Interviewer: The target is a DUF2642 domain-containing protein from Brevibacillus, possibly just one domain of it: MFRKELEEYIGFEVQIHVLQRIIYGILREVTNATVTVRILNGPDYSEYEDVEVPMLNISYVTIP

The starting design is a minibinder of 91 residues: MSRAERILEELRRLFLENEEVRKKVSPEKIEEVIEDFREMGERDPEALENLLNDLRSAVESGKPAPRIFLADGKGTEELQNIAAALAAKNQ

A model of the two together, with the target as the first chain:
Amino acid sequence: MFRKELEEYIGFEVQIHVLQRIIYGILREVTNATVTVRILNGPDYSEYEDVEVPMLNISYVTIP
Amino acid sequence: MSRAERILEELRRLFLENEEVRKKVSPEKIEEVIEDFREMGERDPEALENLLNDLRSAVESGKPAPRIFLADGKGTEELQNIAAALAAKNQ
């Protein structure tokens, strides 16, 4: 199952390919319905935003 | 020909023309993976194009192939085998 395999990579940098865009961040949480990615923001990347991505919107995920 | 079909043909060519892939993965398994990509490519041709580019970059750069997880889970193991074969001569 995609969820079980992806859970092993919590803490890793991931690229989430959704409809016509890529979300870059650190994998924080995987549930049955969502994948949560932490995106570093701000002028020095000291801030973060956690983004929940619905599973049904995901086409594929890569871990560089 | 549609955008998705052009990309699928490029992926098919990339896999079948690679000697290491042909040695390790049967043509039937290659076609199974290509068919798994078809549904994704019809919904999200940009994601499929990105996938093609990721695989081409691994072949051309000599870097290890990235780990790739398909959302539906079908063909993921076969795709990893293909990706590993694509990278084998460039490591």
């Amino acid at each position: 199952m995609f969820r079980k395999e992806l859970e092993e990579y919590i803490g890793f940098e991931v690229q989430i390919h959704v409809l016509q865009r890529i979300i870059y961040g650190i994998l924080r949480e995987v549930t049955n319905a969502t994948v949560t990615v932490r995106i570093l923001n701000g002028p020095d990347y000291s801030e973060y935003e956690d983004v929940e991505v619905p599973m049904l919107n995901i086409s594929y995920v890569t871990i560089p | 020909m549609s955008r998705a079909e052009r990309i699928l043909e490029e992926l098919r060519r990339l896999f079948l023309e690679n000697e290491e892939v042909r040695k390790k993965v049967s043509p039937e398994k290659i076609e199974e993976v290509i068919e798994d990509f078809r549904e994704m490519g019809e919904r999200d041709p940009e994601a499929l194009e990105n996938l093609l580019n990721d695989l081409r970059s691994a072949v051309e750069s000599g870097k290890p192939a990235p780990r790739i997880f398909l959302a539906d889970g079908k063909g993921t193991e076969e795709l990893q085998n293909i990706a590993a074969a694509l990278a084998a001569k460039n490591q």

Where do they meet?

Designer: Every structure and binding effect here is a computer prediction, not a measurement. The binder's strand pairs with a target strand, its R67, F69 and A71 making backbone hydrogen bonds to target I63, V61 and S59, respectively. Binder M40, A47, L51 and I68 surround target Y60, to which binder D54 hydrogen-bonds. Binder F69 lies against F2, E5 and Y9 on a target helix.

Interviewer: What does L70->M, on the binder's strand, do?

Designer: Predicted binding is about the same. Leucine only grazes target F2, S59 and Y60, while methionine rests against Y60, and binder I68 gains contact with target T62. That brings no clear benefit, so the starting design remains the template, the best design so far, on which each variant is built and against which it is judged.

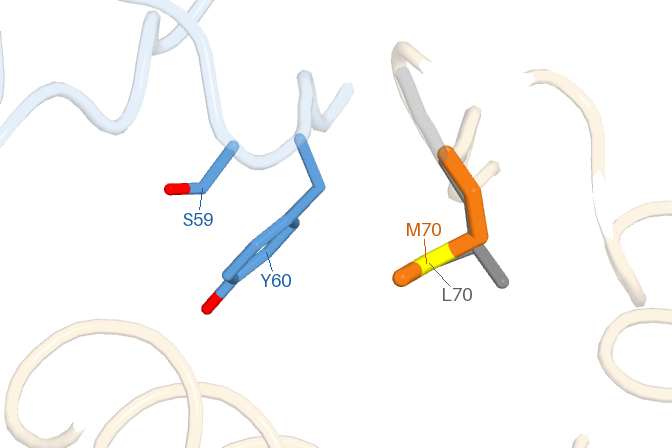
L70->M beside target S59 and Y60, with the old side chain gray, the new one orange and target residues blue. Dashes in these pictures mark polar contacts in a single prediction; the text counts only contacts that most of the models share.

Interviewer: And D44->I, in a binder loop?

Designer: It is predicted to bind worse, and the template stays. Aspartate touches target L19 and hydrogen-bonds to target S59. An isoleucine side chain cannot make that bond, which may explain the loss, but this variant has no reliable placement on the target.

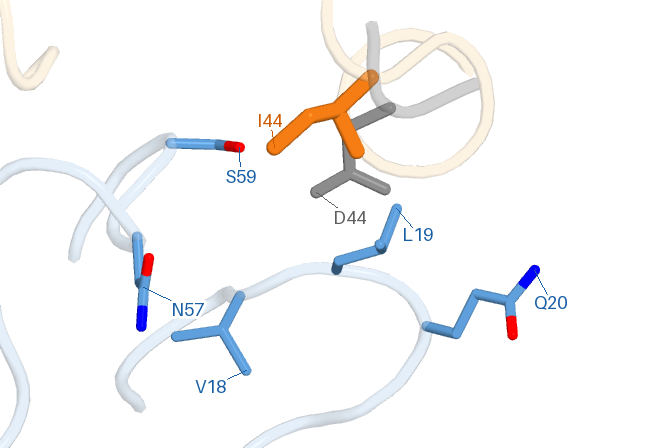
D44->I near target L19, Q20 and S59.

Interviewer: What about N50->S, in the binder's fourth helix?

Designer: It makes no real difference to predicted binding and is not kept. Both small polar side chains merely brush target H17, I22 and Y60, so little seems to be at stake in this template.

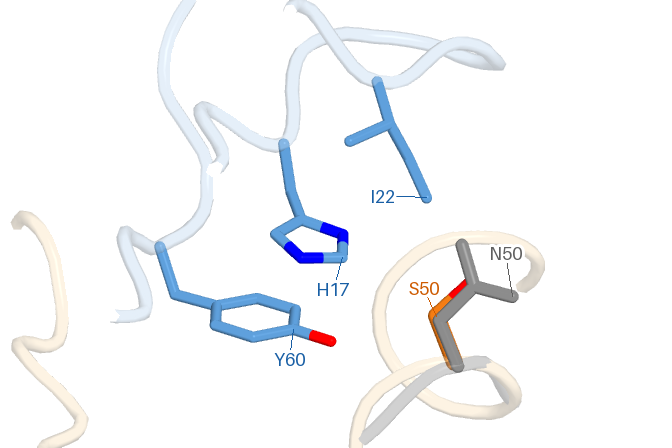
N50->S with target H17, I22 and Y60.

Interviewer: How does F69->Y + T76->S fare, in the strand and fifth helix?

Designer: This variant is a better predicted binder and becomes the template. Tyrosine keeps phenylalanine's contacts with target F2, E5, Y9 and I63 and its backbone bond to target V61, while adding a hydrogen bond to target Y9. Serine, like threonine, hardly reaches target E5. Binder R67 and I68 also gain packing against target I63 and T62, respectively. The new hydroxyl is a plausible cause, though this pair alone cannot separate the mutations.

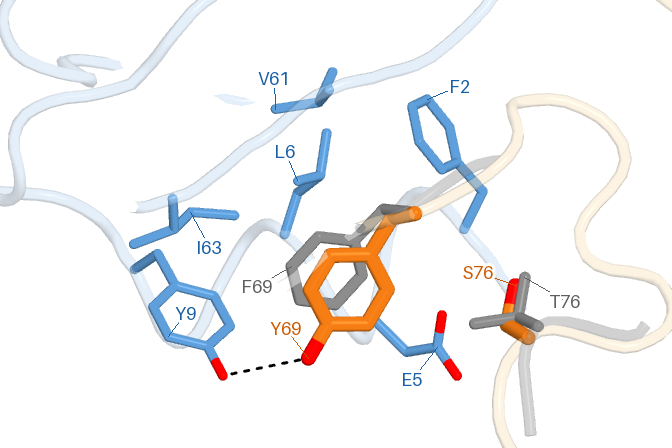
F69->Y + T76->S with target F2, E5, Y9 and I63.

Interviewer: And R43->N + D54->K, in the third and fourth helices?

Designer: That is a poorer predicted binder, so it is dropped. In the template, binder R43 skims target L19 and binder D54 hydrogen-bonds to target Y60. Lysine reverses the charge and cannot accept a hydrogen bond, but the variant's position is too uncertain to show new contacts, and either mutation could be responsible.

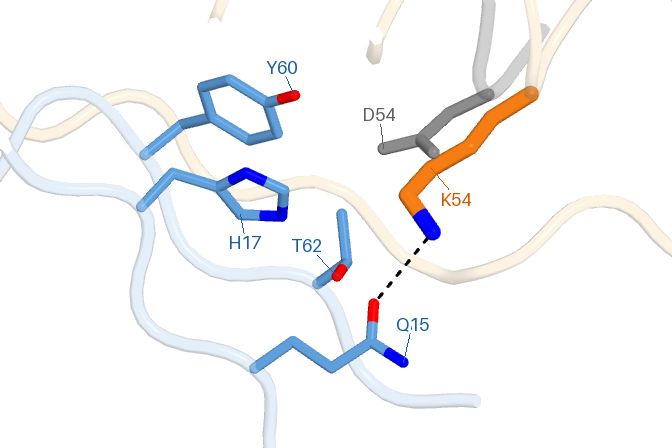
D54->K near target Q15, H17, Y60 and T62.

Interviewer: What happens with D54->E?

Designer: It is predicted to bind about equally well, and aspartate stays. The longer glutamate keeps the charge and the bond to target Y60, and also bonds to target H17. Its greater flexibility may offset that extra bond.

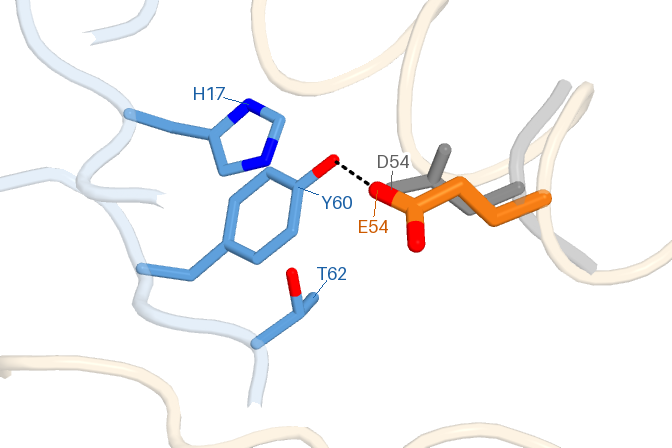
D54->E with target H17, Y60 and T62.

Interviewer: What about G75->H, in the loop before the fifth helix?

Designer: It is predicted to bind far better and is the new template. Neither residue makes lasting contact with the target. Next door, binder S76 gains a hydrogen bond to target E5, while binder A71 loses packing against target S59. Replacing a flexible glycine might steady the loop, but the contacts do not explain so large a gain.

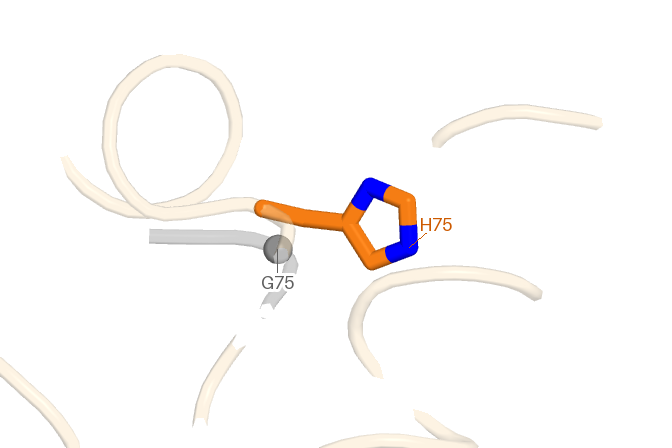
G75->H, with no target residue close enough to be drawn.

Interviewer: And R67->T, on the strand?

Designer: The variant is predicted to bind worse, so arginine stays. Threonine retains the backbone bond and packing with target I63, but lacks arginine's packing and hydrogen bond with target Y9. The bonds from binder Y69 to target Y9 and binder S76 to target E5 disappear too. Arginine's long, flexible side chain may help hold the binder against the target helix.

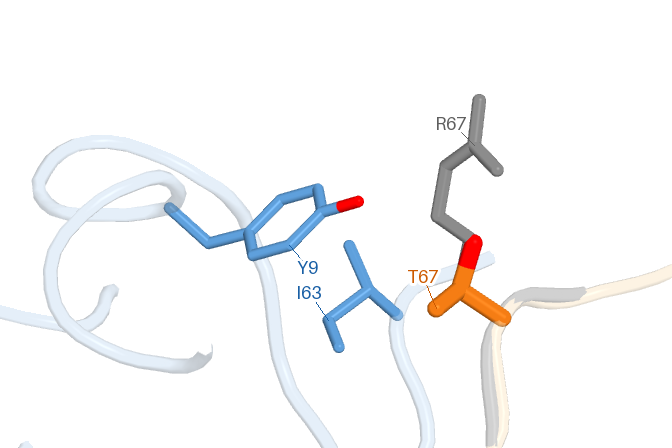
R67->T beside target Y9 and I63.

Interviewer: What does Q80->N do in the fifth helix?

Designer: It gives a better predicted binder and is carried into the template. The amide side chain becomes one carbon shorter, but neither version steadily touches the target, so the contacts leave this gain unexplained.

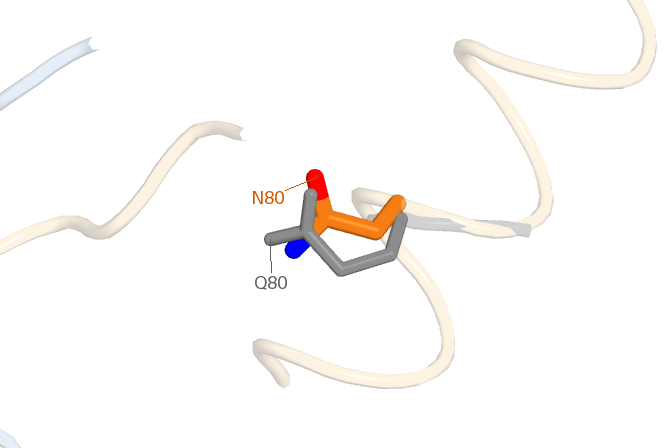
Q80->N, with no target residue near enough to show.

Interviewer: How about A47->G + L70->Y, in the fourth helix and the strand?

Designer: This is a far poorer predicted binder and is discarded. Alanine sits against target Y60, which glycine scarcely reaches. Binder L70 also lies against that ring in the current template, as does its replacement. Packing is lost between binder D44, I68 and A71 and target S59, Y60 and I58, respectively. Glycine may loosen the helix, or tyrosine may crowd its neighbors; the two effects are not separated.

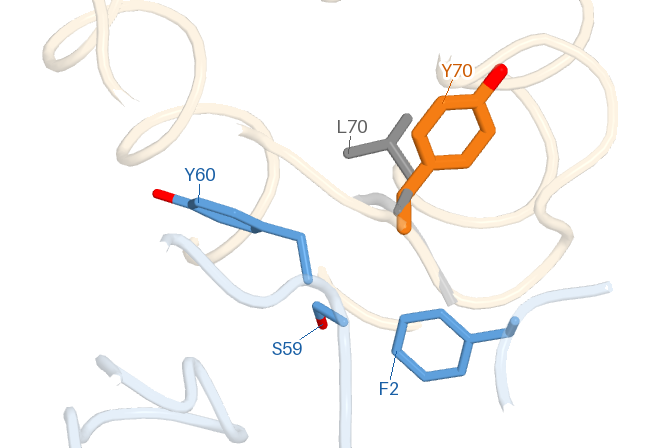
L70->Y with target F2, S59 and Y60.

Interviewer: And L70->K by itself?

Designer: It is predicted to bind far worse, so leucine remains. Lysine gives up the packing against target Y60, only grazing it and target F2 and S59. Binder A47 gains a backbone hydrogen bond to target Y60, but binder N50 loses its bond and packing there, and binder D44 loses packing against target S59. A charged group probably suits this largely nonpolar spot poorly.

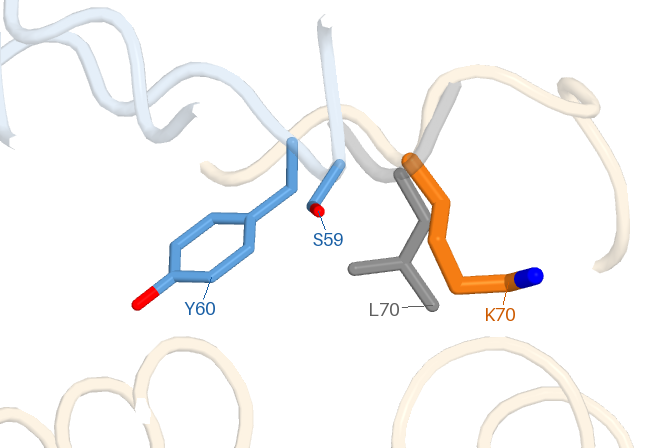
L70->K beside target S59 and Y60.

Interviewer: What about L70->W + S76->Y?

Designer: Together they make a far poorer predicted binder, and neither is kept. Large rings replace the leucine against target Y60 and the serine bonded to target E5. Crowding at either position is plausible, but there is no dependable bound arrangement to confirm it.

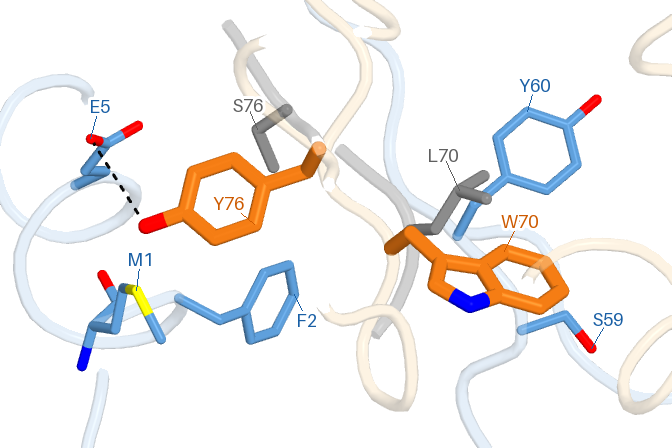
L70->W + S76->Y near target F2, E5, S59 and Y60.

Interviewer: How does D54->I + Y69->E turn out?

Designer: The pair is predicted to bind far worse, leaving the template unchanged. Isoleucine loses aspartate's bond to target Y60 and makes only glancing contacts. Glutamate keeps the backbone bond to target V61 and still lies along the target helix, but loses the bond to target Y9 and contact with target I63. It also puts a negative charge close to target E5. Repulsion and the missing bonds could both contribute, and other contacts shift around target S59 and Y60.

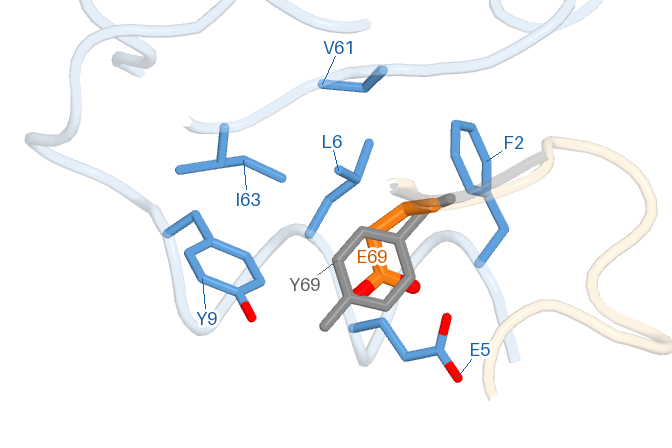
Y69->E among target F2, E5, L6 and Y9.

Interviewer: And L51->I + I68->G, in the fourth helix and the strand?

Designer: That variant is a far poorer predicted binder and is set aside. Isoleucine at 51 still touches target Y60 but loses leucine's backbone bond to it. Glycine at 68 removes a side chain that rests on target Y60 and T62. Binder A47 and N50 lose their hold on target Y60 as well, suggesting that the pocket around the ring opens, though neither mutation can be singled out.

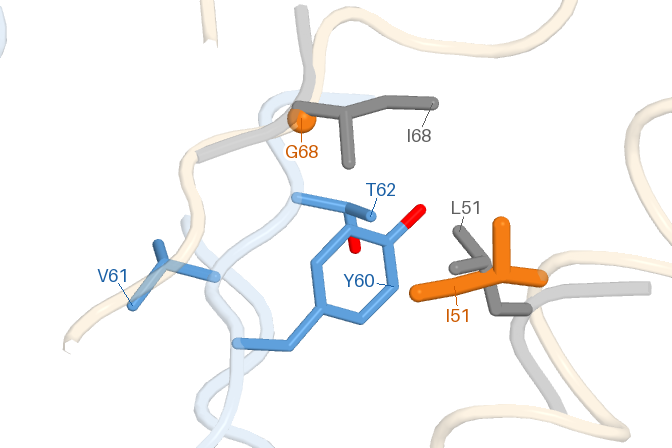
L51->I + I68->G with target Y60, V61 and T62.

Interviewer: What does R67->Y do?

Designer: It is predicted to bind far worse and is not adopted. Tyrosine preserves the contacts with target I63 but, like threonine, misses target Y9. Binder I68 loses contact with target T62, and binder S76 its bond to target E5. In this template arginine lies against target Y9 without a hydrogen bond, so its packing may be what counts.

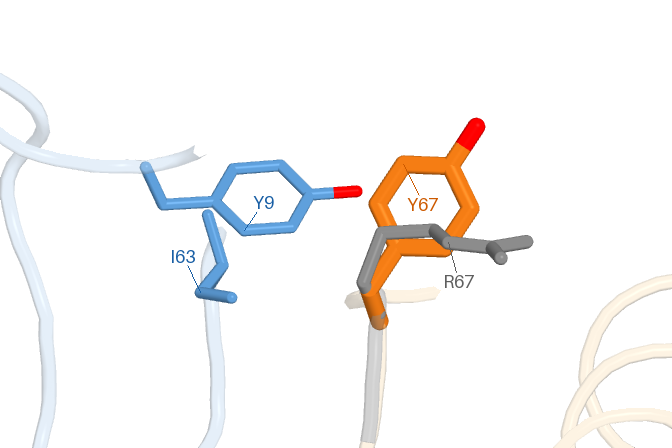
R67->Y beside target Y9 and I63.

Interviewer: And Y69->F?

Designer: Restoring phenylalanine gives a far poorer predicted binder, so tyrosine stays. The ring contacts and backbone bond survive, but the hydrogen bond to target Y9 goes. Binder N50 and I68 also lose packing against target Y60, and binder D44 against target S59. This variant isolates the hydroxyl, which seems to help seat the wider interface.

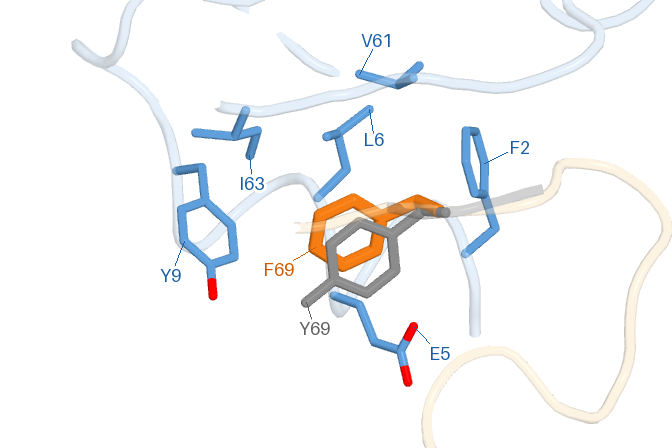
Y69->F with target F2, E5, Y9 and I63.

Interviewer: Which design comes out best overall?

Designer: The one carrying F69->Y + G75->H + T76->S + Q80->N, which is predicted to bind far better than the start and has a confidently modelled interface: MSRAERILEELRRLFLENEEVRKKVSPEKIEEVIEDFREMGERDPEALENLLNDLRSAVESGKPAPRIYLADGKHSEELNNIAAALAAKNQ

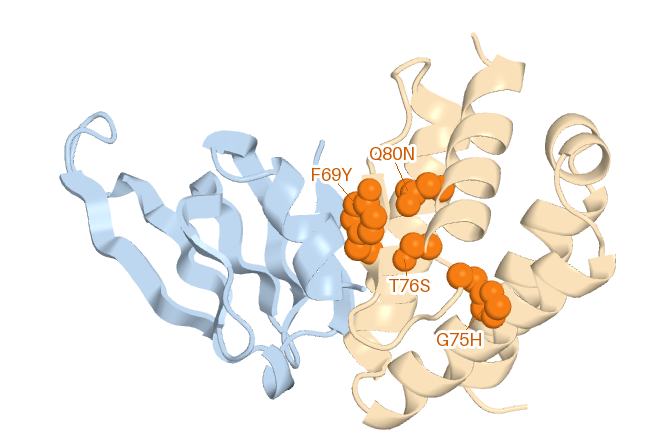
The whole final complex, with the target pale blue, the binder pale orange and side chains that differ from the start as orange spheres.

Interviewer: So what does this target want from a binder?

Designer: The predictions favor a strand paired with target S59, V61 and I63, carrying tyrosine at 69 to hydrogen-bond to target Y9 and arginine at 67 to lie against it. Around target Y60 they favor nonpolar side chains, as in binder M40, A47, L51 and I68, with leucine at 70, where methionine is also tolerated in the starting design. The favored polar contacts come from aspartate at 44 to target S59, either acid at 54 to target Y60, and serine at 76 to target E5. Binder H75 and N80 help without steady contact.

They disfavor isoleucine at 44, threonine or tyrosine at 67, losing the hydroxyl at 69 and lysine at 70. With less certainty, since these come in pairs, they also argue against glycine at 47 or 68, a nonacidic residue at 54, large rings at 70 or 76, and a negative charge at 69 beside target E5.